Side-chain replacements in a nanobody against a DUF2325 domain protein

The target was a DUF2325 domain-containing protein from unclassified Sorangiineae, possibly a single domain of it: MIKKPRVVFVGGVERVERSLKASGEELGVDVDVHAGHMQGNAGTRLAALVRRADLVILVTGVNSHNAVQTAKKEAARNGTPLQIMKFCGAAVARALIAEVARGAAAA

The starting binder was a 123-residue nanobody: QVQLQESGGGLVQAGDSLRLSCAASGRGLHLFTMGWFRQAPGKEREFVAASGSRTIYADSVKGRFTISRNNAKNTVYLQMNSLKPEDTAVYYCVAFIYVAGVDPDENEELDYWGQGTQVTVSS

Structure prediction before any mutation:
């Protein structure tokens, strides 16, 4: 039985989180979204999301350098796959979820 | 953490064929598009081919090169036929997430690269 892939988006898509989660549910992909804010314990939450993810999509055009470096460091530490993109709007994010779903099914 | 190891490079004559292999290991391999880039001396790296949900070739190799993937062995292959001196380069196996509508050559950083295997085609 194949475990559902879990994809974490860091930055850029927080306003459409519900829509992306719904798209993921339909396609057998768990979706988490982190806004990329590093204030308070948000950095700890980011590290935790990256640790449990099967894939991290890191949107650098809208994230602080601190968020980018934290996600990269944690992904490297845990062997979590990481894809870096300058920009990622809702349509691109939905297309990416669909690509991940197709990749998982083909496996 | 995805690890990639290329093999199969060497010195051949123009018109010859050569098959490159890339063994992959690591977490989440089924989520990755795997492919090949190459870099000739003094030039920028360039995209060659990718195998994922779709197969994509650079125009310069279309019809001569064939990429294939054996998921049971976590291995991707590049069959290179009708080799030309212009194909001389270090060939790198790369694992990345392909986004439709984005040219693979325009990705800023791909997370996982092999160490490269030299292909030299003499005239």

The site on the target included strand residues Leu55 and Leu82 to Met85, loop residues such as Asp54, Pro81, Lys86 and Phe87, and a helical surface bearing Val92, Leu96, Glu99, Val100 and Arg102. Both chains are numbered sequentially, without an antibody numbering scheme. All complexes were modeled, and every binding outcome is a prediction, not a measurement. Each round was compared with the parent sequence, the best design up to that point. The starting nanobody had no reliable binding pose.

Round 1 changed isoleucine 56 to leucine in CDR2, and aspartate 105 to serine and glutamate 108 to valine in CDR3. Predicted affinity was much higher, and this became the parent sequence. A defined complex emerged, with Val108 resting against target Gln83 and Met85, while Leu56 and Ser105 made no consistent contact. A nonpolar side chain plausibly suited Met85 better than a carboxylate, though this round could not apportion the credit.

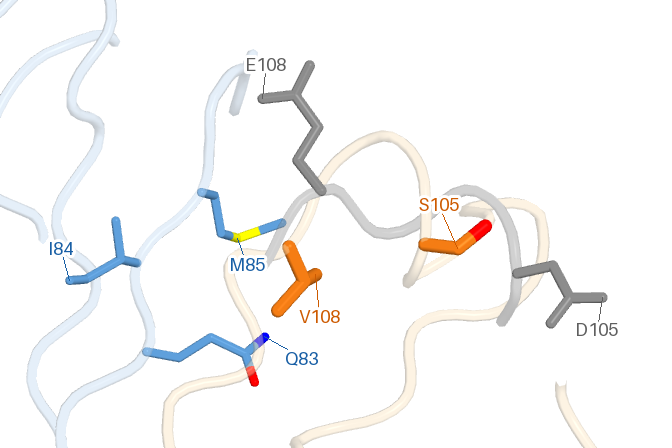
Glutamate 108 to valine and aspartate 105 to serine near target Gln83, Ile84 and Met85, with the old binder overlaid on the new pose (old side chains gray, new ones orange, target residues blue). These views use one predicted model apiece and draw its polar contacts as dashes; only those that persist from model to model count as bonds in the text.

Round 2 changed asparagine 107 to valine in CDR3, which was predicted to be deleterious. Asn107 had paired backbone to backbone with target Lys86, hydrogen bonded to the main chain of Lys86 and Phe87, and packed against Phe87. Val107 only grazed Ile84, and binder Val102 lost contact with target Val92. Valine cannot hydrogen bond through its side chain, and its branching may also have disturbed the backbone pairing.

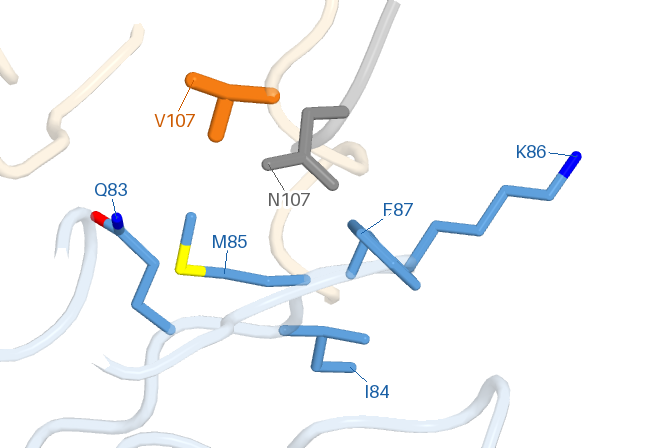
Asparagine 107 to valine, beside target Gln83 through Phe87.

In round 3, leucine 31 to glycine in CDR1 lowered predicted affinity. Leu31 had packed against target Val100, whereas glycine merely brushed Glu99, Arg102 and Gly103. Binder Arg27 also lost its hydrogen bond to the backbone of target Asn78. Removing the side chain probably cost a hydrophobic contact and loosened the loop.

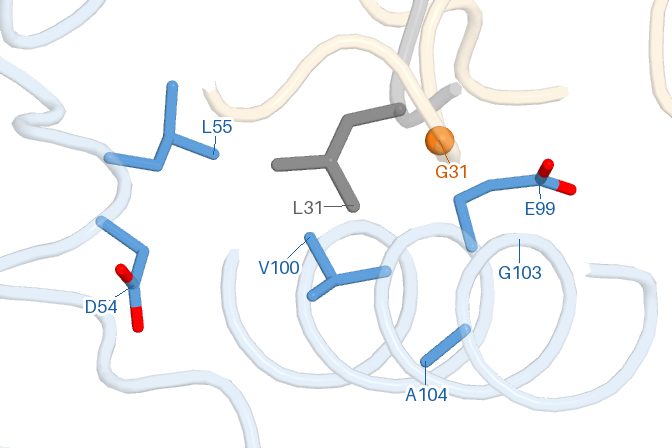
Leucine 31 to glycine, with target Asp54, Leu55, Glu99, Val100, Gly103 and Ala104.

Round 4 changed serine 53 to arginine in CDR2 and was predicted to be neutral, so the parent sequence stayed. Serine's hydrogen bond to target Glu99 became a salt bridge. The arginine also packed against target Arg102, bringing like charges together, and that repulsion may have canceled the gain.

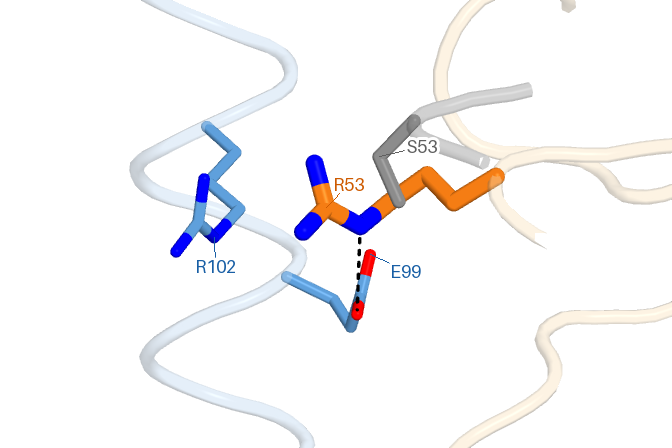
Serine 53 to arginine, near target Glu99 and Arg102.

Round 5 combined isoleucine 97 to glutamine with asparagine 107 to arginine, both in CDR3. Predicted affinity was much lower, and no reliable pose remained. Ile97 had packed against target Leu55, Gln83 and Leu96, with a backbone hydrogen bond to Gln83. A polar amide would be a poor match for those leucines, but the loss of Asn107 could also have contributed.

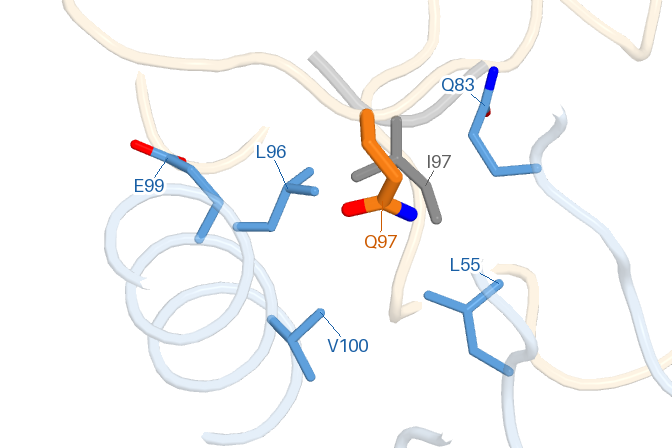
Isoleucine 97 to glutamine, with target Leu55, Gln83, Leu96, Glu99 and Val100.

Round 6 paired asparagine 107 to lysine with tyrosine 112 to glycine in CDR3. Predicted affinity was about the same, and neither was kept. Lys107 preserved the backbone pairing with target Lys86 but lost asparagine's other contacts, and Gly112 gave up tyrosine's hydrogen bond to the backbone of target Leu82. A new hydrogen bond from binder Glu109 to target Thr60 may have compensated. Asparagine was thus not indispensable in this combination.

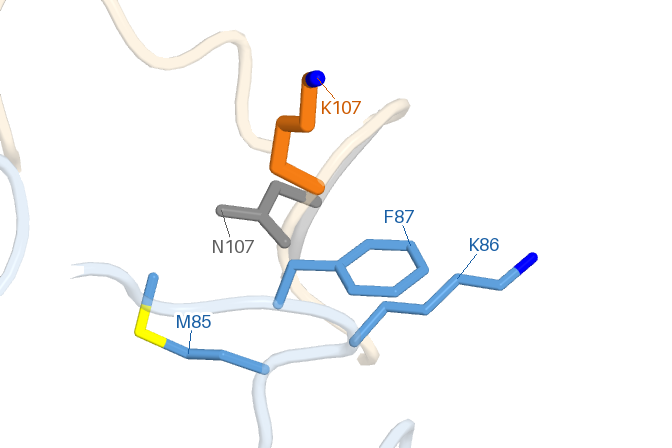
Asparagine 107 to lysine, beside target Met85, Lys86 and Phe87.

Round 7 changed isoleucine 97 to valine and returned valine 108 to glutamate. The pair was predicted to be strongly deleterious, leaving no dependable pose. One replacement shortened the side chain that had reached target Leu55 and Leu96, and the other put a charge where valine had covered Met85. Either or both could have undermined the hydrophobic packing.

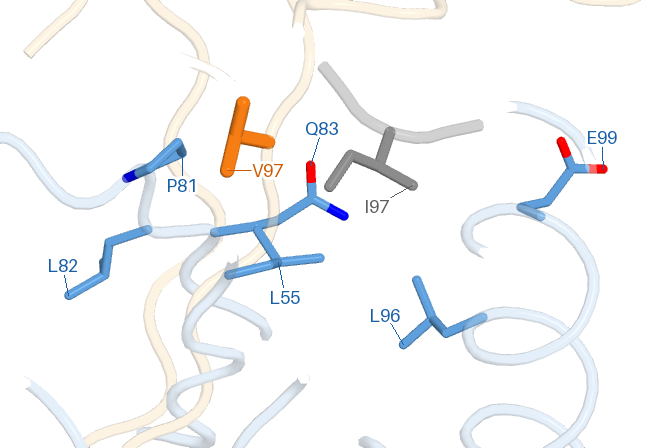
Isoleucine 97 to valine, overlaid on the earlier pose, with target Leu55, Pro81, Leu82, Gln83, Leu96 and Glu99.

In round 8, phenylalanine 96 to leucine and asparagine 107 to glutamate, both in CDR3, gave lower predicted affinity. Position 96 only skimmed target Gln83 with either side chain. Glu107 kept the backbone pairing with target Lys86 and lost the other contacts. Lysine had done the same without a net penalty, so these contacts alone did not explain the decline.

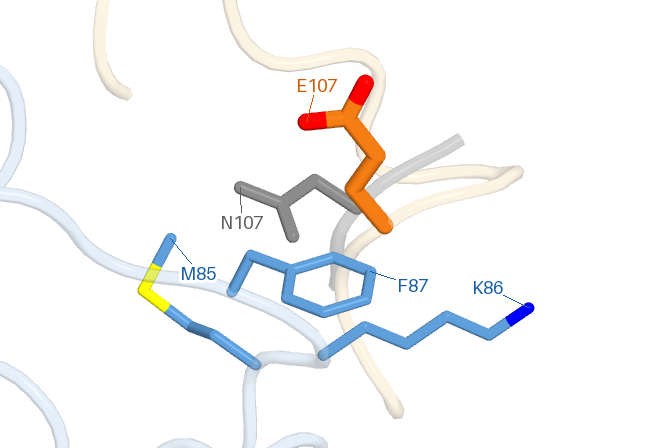
Asparagine 107 to glutamate, beside target Met85, Lys86 and Phe87.

Round 9 changed glutamate 109 to glutamine in CDR3. This was predicted to be beneficial and entered the parent sequence. Both residues packed against target Ile84 and paired with its backbone, so the contacts offered no direct explanation. One possibility is that a neutral amide was cheaper than a carboxylate to shield from water beside an isoleucine.

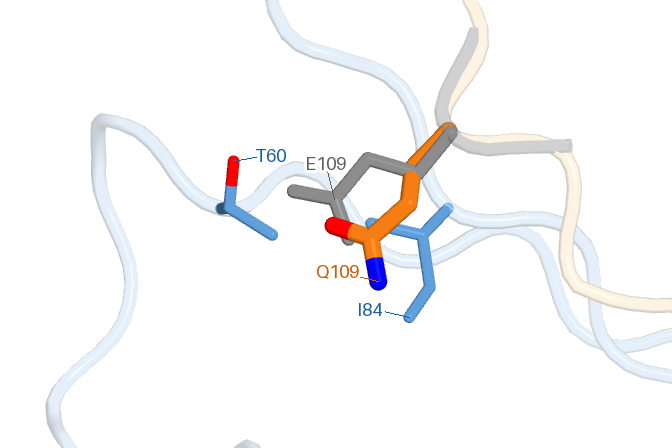
Glutamate 109 to glutamine, near target Thr60 and Ile84.

Round 10 changed asparagine 107 to phenylalanine, and predicted affinity fell. The hydrogen bonds to target Lys86 and Phe87 and the packing against Met85 and Phe87 gave way to a faint contact with Gln83. Binder Val108 lost its packing, and Gln109 its backbone pairing with target Ile84. Binder Leu31, Asp111 and Tyr112 found new contacts, but the bulky ring appeared to have displaced CDR3 from the target strand.

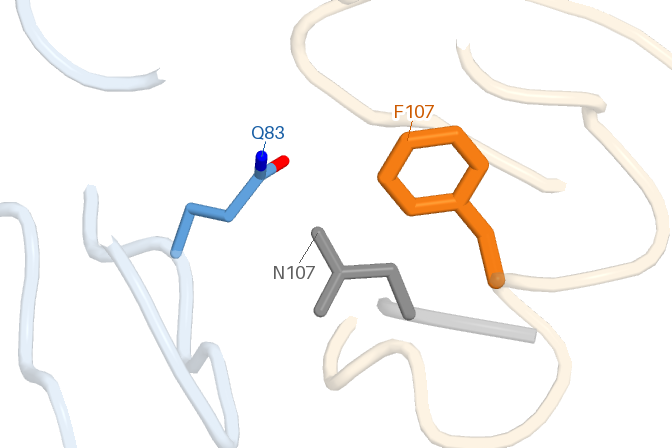
Asparagine 107 to phenylalanine near target Gln83, with the old binder overlaid on the new pose.

Round 11 brought together glycine 28 to asparagine in CDR1 with tyrosine 98 to leucine and asparagine 107 to phenylalanine in CDR3. The set was predicted to be deleterious. Asn28 added a hydrogen bond to the backbone of target Asp54, while binder Arg27 lost its salt bridge to that residue. Position 98 stayed marginal to target Glu99. Phe107 again lacked asparagine's hydrogen bonds and Val108 again lost its packing, echoing round 10.

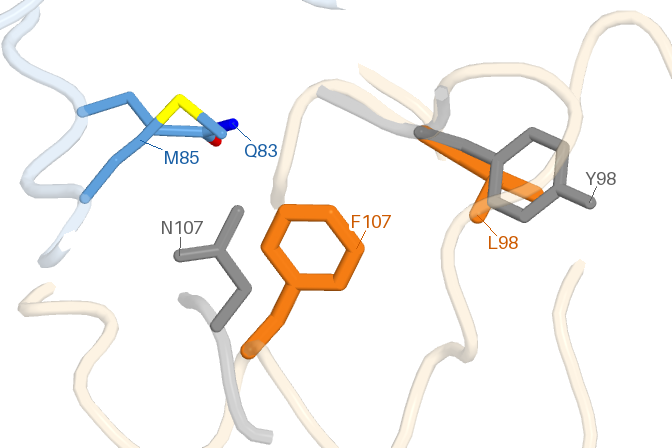
Asparagine 107 to phenylalanine and tyrosine 98 to leucine, with target Gln83 and Met85 and the old binder overlaid on the new pose.

Round 12 changed valine 108 to glutamate alone, and predicted affinity was lower. Valine's packing against target Gln83 and Met85 vanished, and glutamate found no stable partner. Neighboring Asn107 also lost its packing on Met85 and its hydrogen bonds to Lys86. This isolated a contribution from Val108, one of the round 1 replacements, and suggested that it helped hold the adjoining backbone in place.

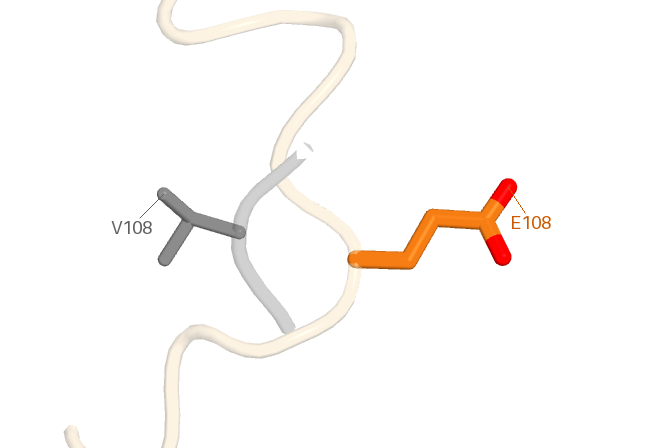
Valine 108 to glutamate, with the old binder overlaid on the new pose and no target residue near enough to draw.

Round 13 combined glycine 28 to asparagine with alanine 100 to glycine in CDR3. Predicted affinity was higher, and both joined the parent sequence. Gly28 had made no lasting contact, whereas Asn28 hydrogen bonded to the backbone of target Asp54. Gly100 gave up only a glancing contact with target Glu99. Binder Gln1 gained packing on target Thr80 and Pro81, and binder Val99 on Met85. In exchange, Arg27 lost its contacts with target Asp54 and Pro81, and Asn107 its packing on Met85. The new hydrogen bond or a more pliable CDR3 could have helped, but neither replacement was tested alone.

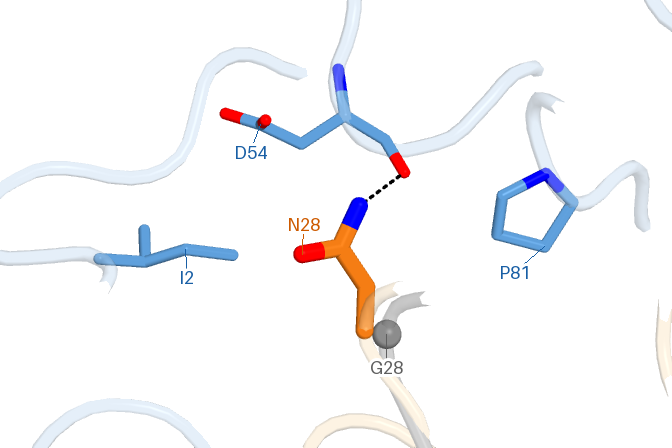
Glycine 28 to asparagine, with target Ile2, Asp54 and Pro81.

In round 14, tyrosine 98 to leucine with asparagine 107 to phenylalanine sharply lowered predicted affinity. Position 98 remained peripheral, and Phe107 hardly reached target Phe87, making none of asparagine's hydrogen bonds. Binder Val99 left target Met85, and Gln1 traded its packing on Thr80 and Pro81 for a backbone hydrogen bond with Gly79. The gains in packing from round 13 were therefore undone.

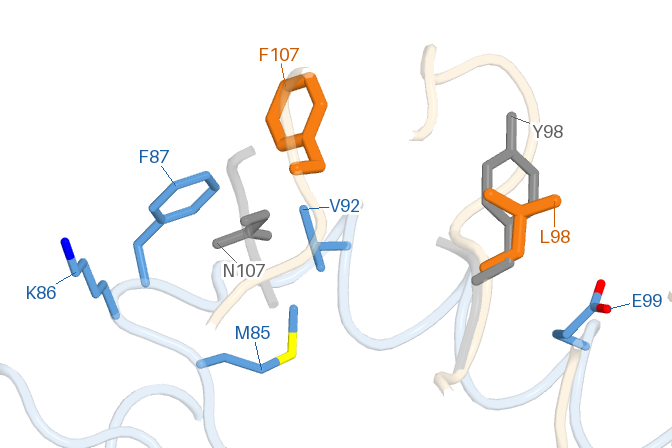
Asparagine 107 to phenylalanine and tyrosine 98 to leucine, with target Met85, Lys86, Phe87, Val92 and Glu99.

Round 15 changed phenylalanine 32 to leucine in CDR1 and asparagine 107 to phenylalanine, a pair predicted to be strongly deleterious. Leu32 still packed against target Pro81. Phe107 settled on Met85 without bonding to Lys86 or Phe87, and binder Gln1 lost its packing on target Gly79 to Pro81. Fresh packing by Asn28 and Leu31 apparently could not make up for these losses.

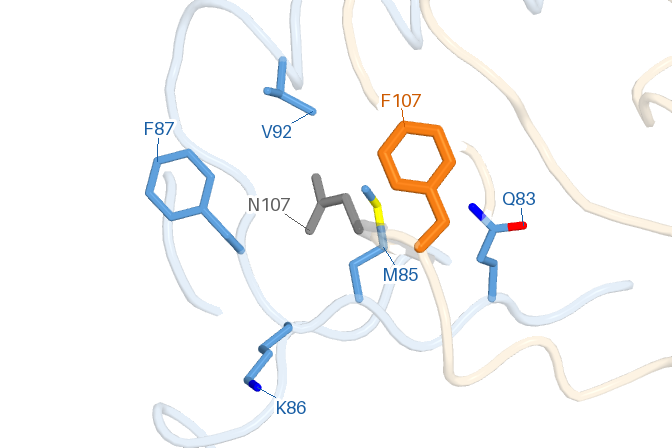
Asparagine 107 to phenylalanine, with target Gln83, Met85, Lys86, Phe87 and Val92.

Round 16 changed valine 99 to glutamate in CDR3. Predicted affinity was far lower, and the complex could no longer be placed with confidence. Val99 had nestled among target Met85, Val92 and Leu96. These nonpolar side chains offer a carboxylate nothing in return for the water it must shed, which likely explained the size of the effect.

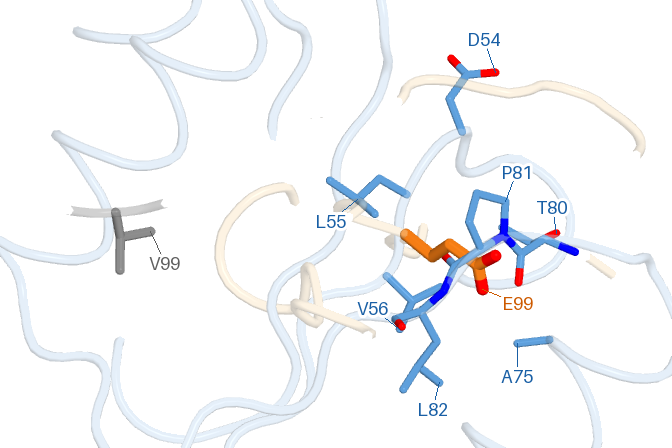
Valine 99 to glutamate, overlaid on the earlier pose, with target Asp54, Leu55, Val56, Ala75, Thr80, Pro81 and Leu82.

Round 17 combined phenylalanine 32 to leucine, tyrosine 98 to leucine and asparagine 107 to phenylalanine. Together they were predicted to be highly deleterious. Both leucines kept their predecessors' contacts, while Phe107 again exchanged the hydrogen bonds to target Lys86 and Phe87 for packing on Met85. Binder Val99 lost Met85, perhaps crowded out by the ring, and Gln1 lost target Thr80 and Pro81. Binder Val2, Asn28 and Leu31 gained packing without rescuing the design.

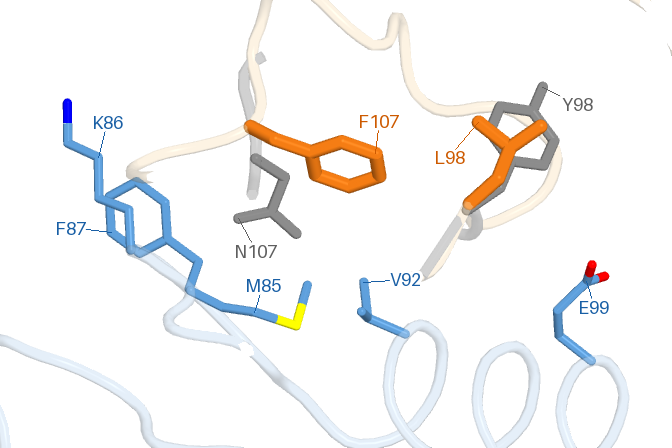
Asparagine 107 to phenylalanine and tyrosine 98 to leucine, near target Met85, Lys86, Phe87, Val92 and Glu99.

Round 18 changed tyrosine 98 to leucine, glutamate 106 to glutamine and asparagine 107 to phenylalanine, all in CDR3. Predicted affinity dropped steeply. Leu98 stayed at the margin, Gln106 lost a slight contact with target Lys86, and Phe107 lay against Met85 without asparagine's hydrogen bonds. Binder Val99 lost target Met85, Val108 lost Gln83, and Gln109 lost its pairing with Ile84, again suggesting that CDR3 had been pried from the strand.

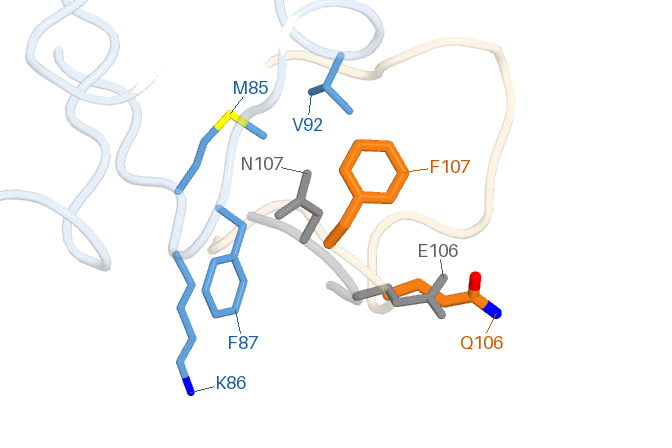
Asparagine 107 to phenylalanine and glutamate 106 to glutamine, with target Met85, Lys86, Phe87 and Val92.

The best design was the parent sequence from round 13, carrying Asn28, Leu56, Gly100, Ser105, Val108 and Gln109. Its predicted affinity was much higher than that of the start, although the modeled interface was only moderately confident.

Its sequence was: QVQLQESGGGLVQAGDSLRLSCAASGRNLHLFTMGWFRQAPGKEREFVAASGSRTLYADSVKGRFTISRNNAKNTVYLQMNSLKPEDTAVYYCVAFIYVGGVDPSENVQLDYWGQGTQVTVSS

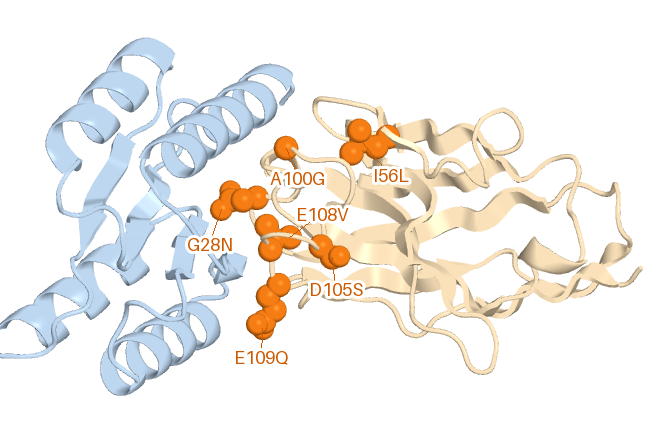
The final complex, with the target in pale blue, the binder in pale orange and side chains that differ from the start as orange spheres.

The predictions favored a binder whose CDR3 lay along the target from Gln83 to Phe87, with backbone hydrogen bonds from positions 107 and 109. Asparagine suited 107, lysine was tolerated in one combination, and neutral glutamine was preferred to glutamate at 109. Aliphatic side chains covered the adjacent hydrophobic surface: Ile97 against target Leu55 and Leu96, Val99 against Met85, Val92 and Leu96, Val108 against Gln83 and Met85, and Leu31 against Val100. At the rim, Asn28 bonded to the backbone of target Asp54, and serine sufficed at 53, where arginine met both target Glu99 and Arg102. The predictions argued against glutamate at 99 or 108, glycine at 31, valine or phenylalanine at 107, and the tested combinations that made position 97 smaller or polar.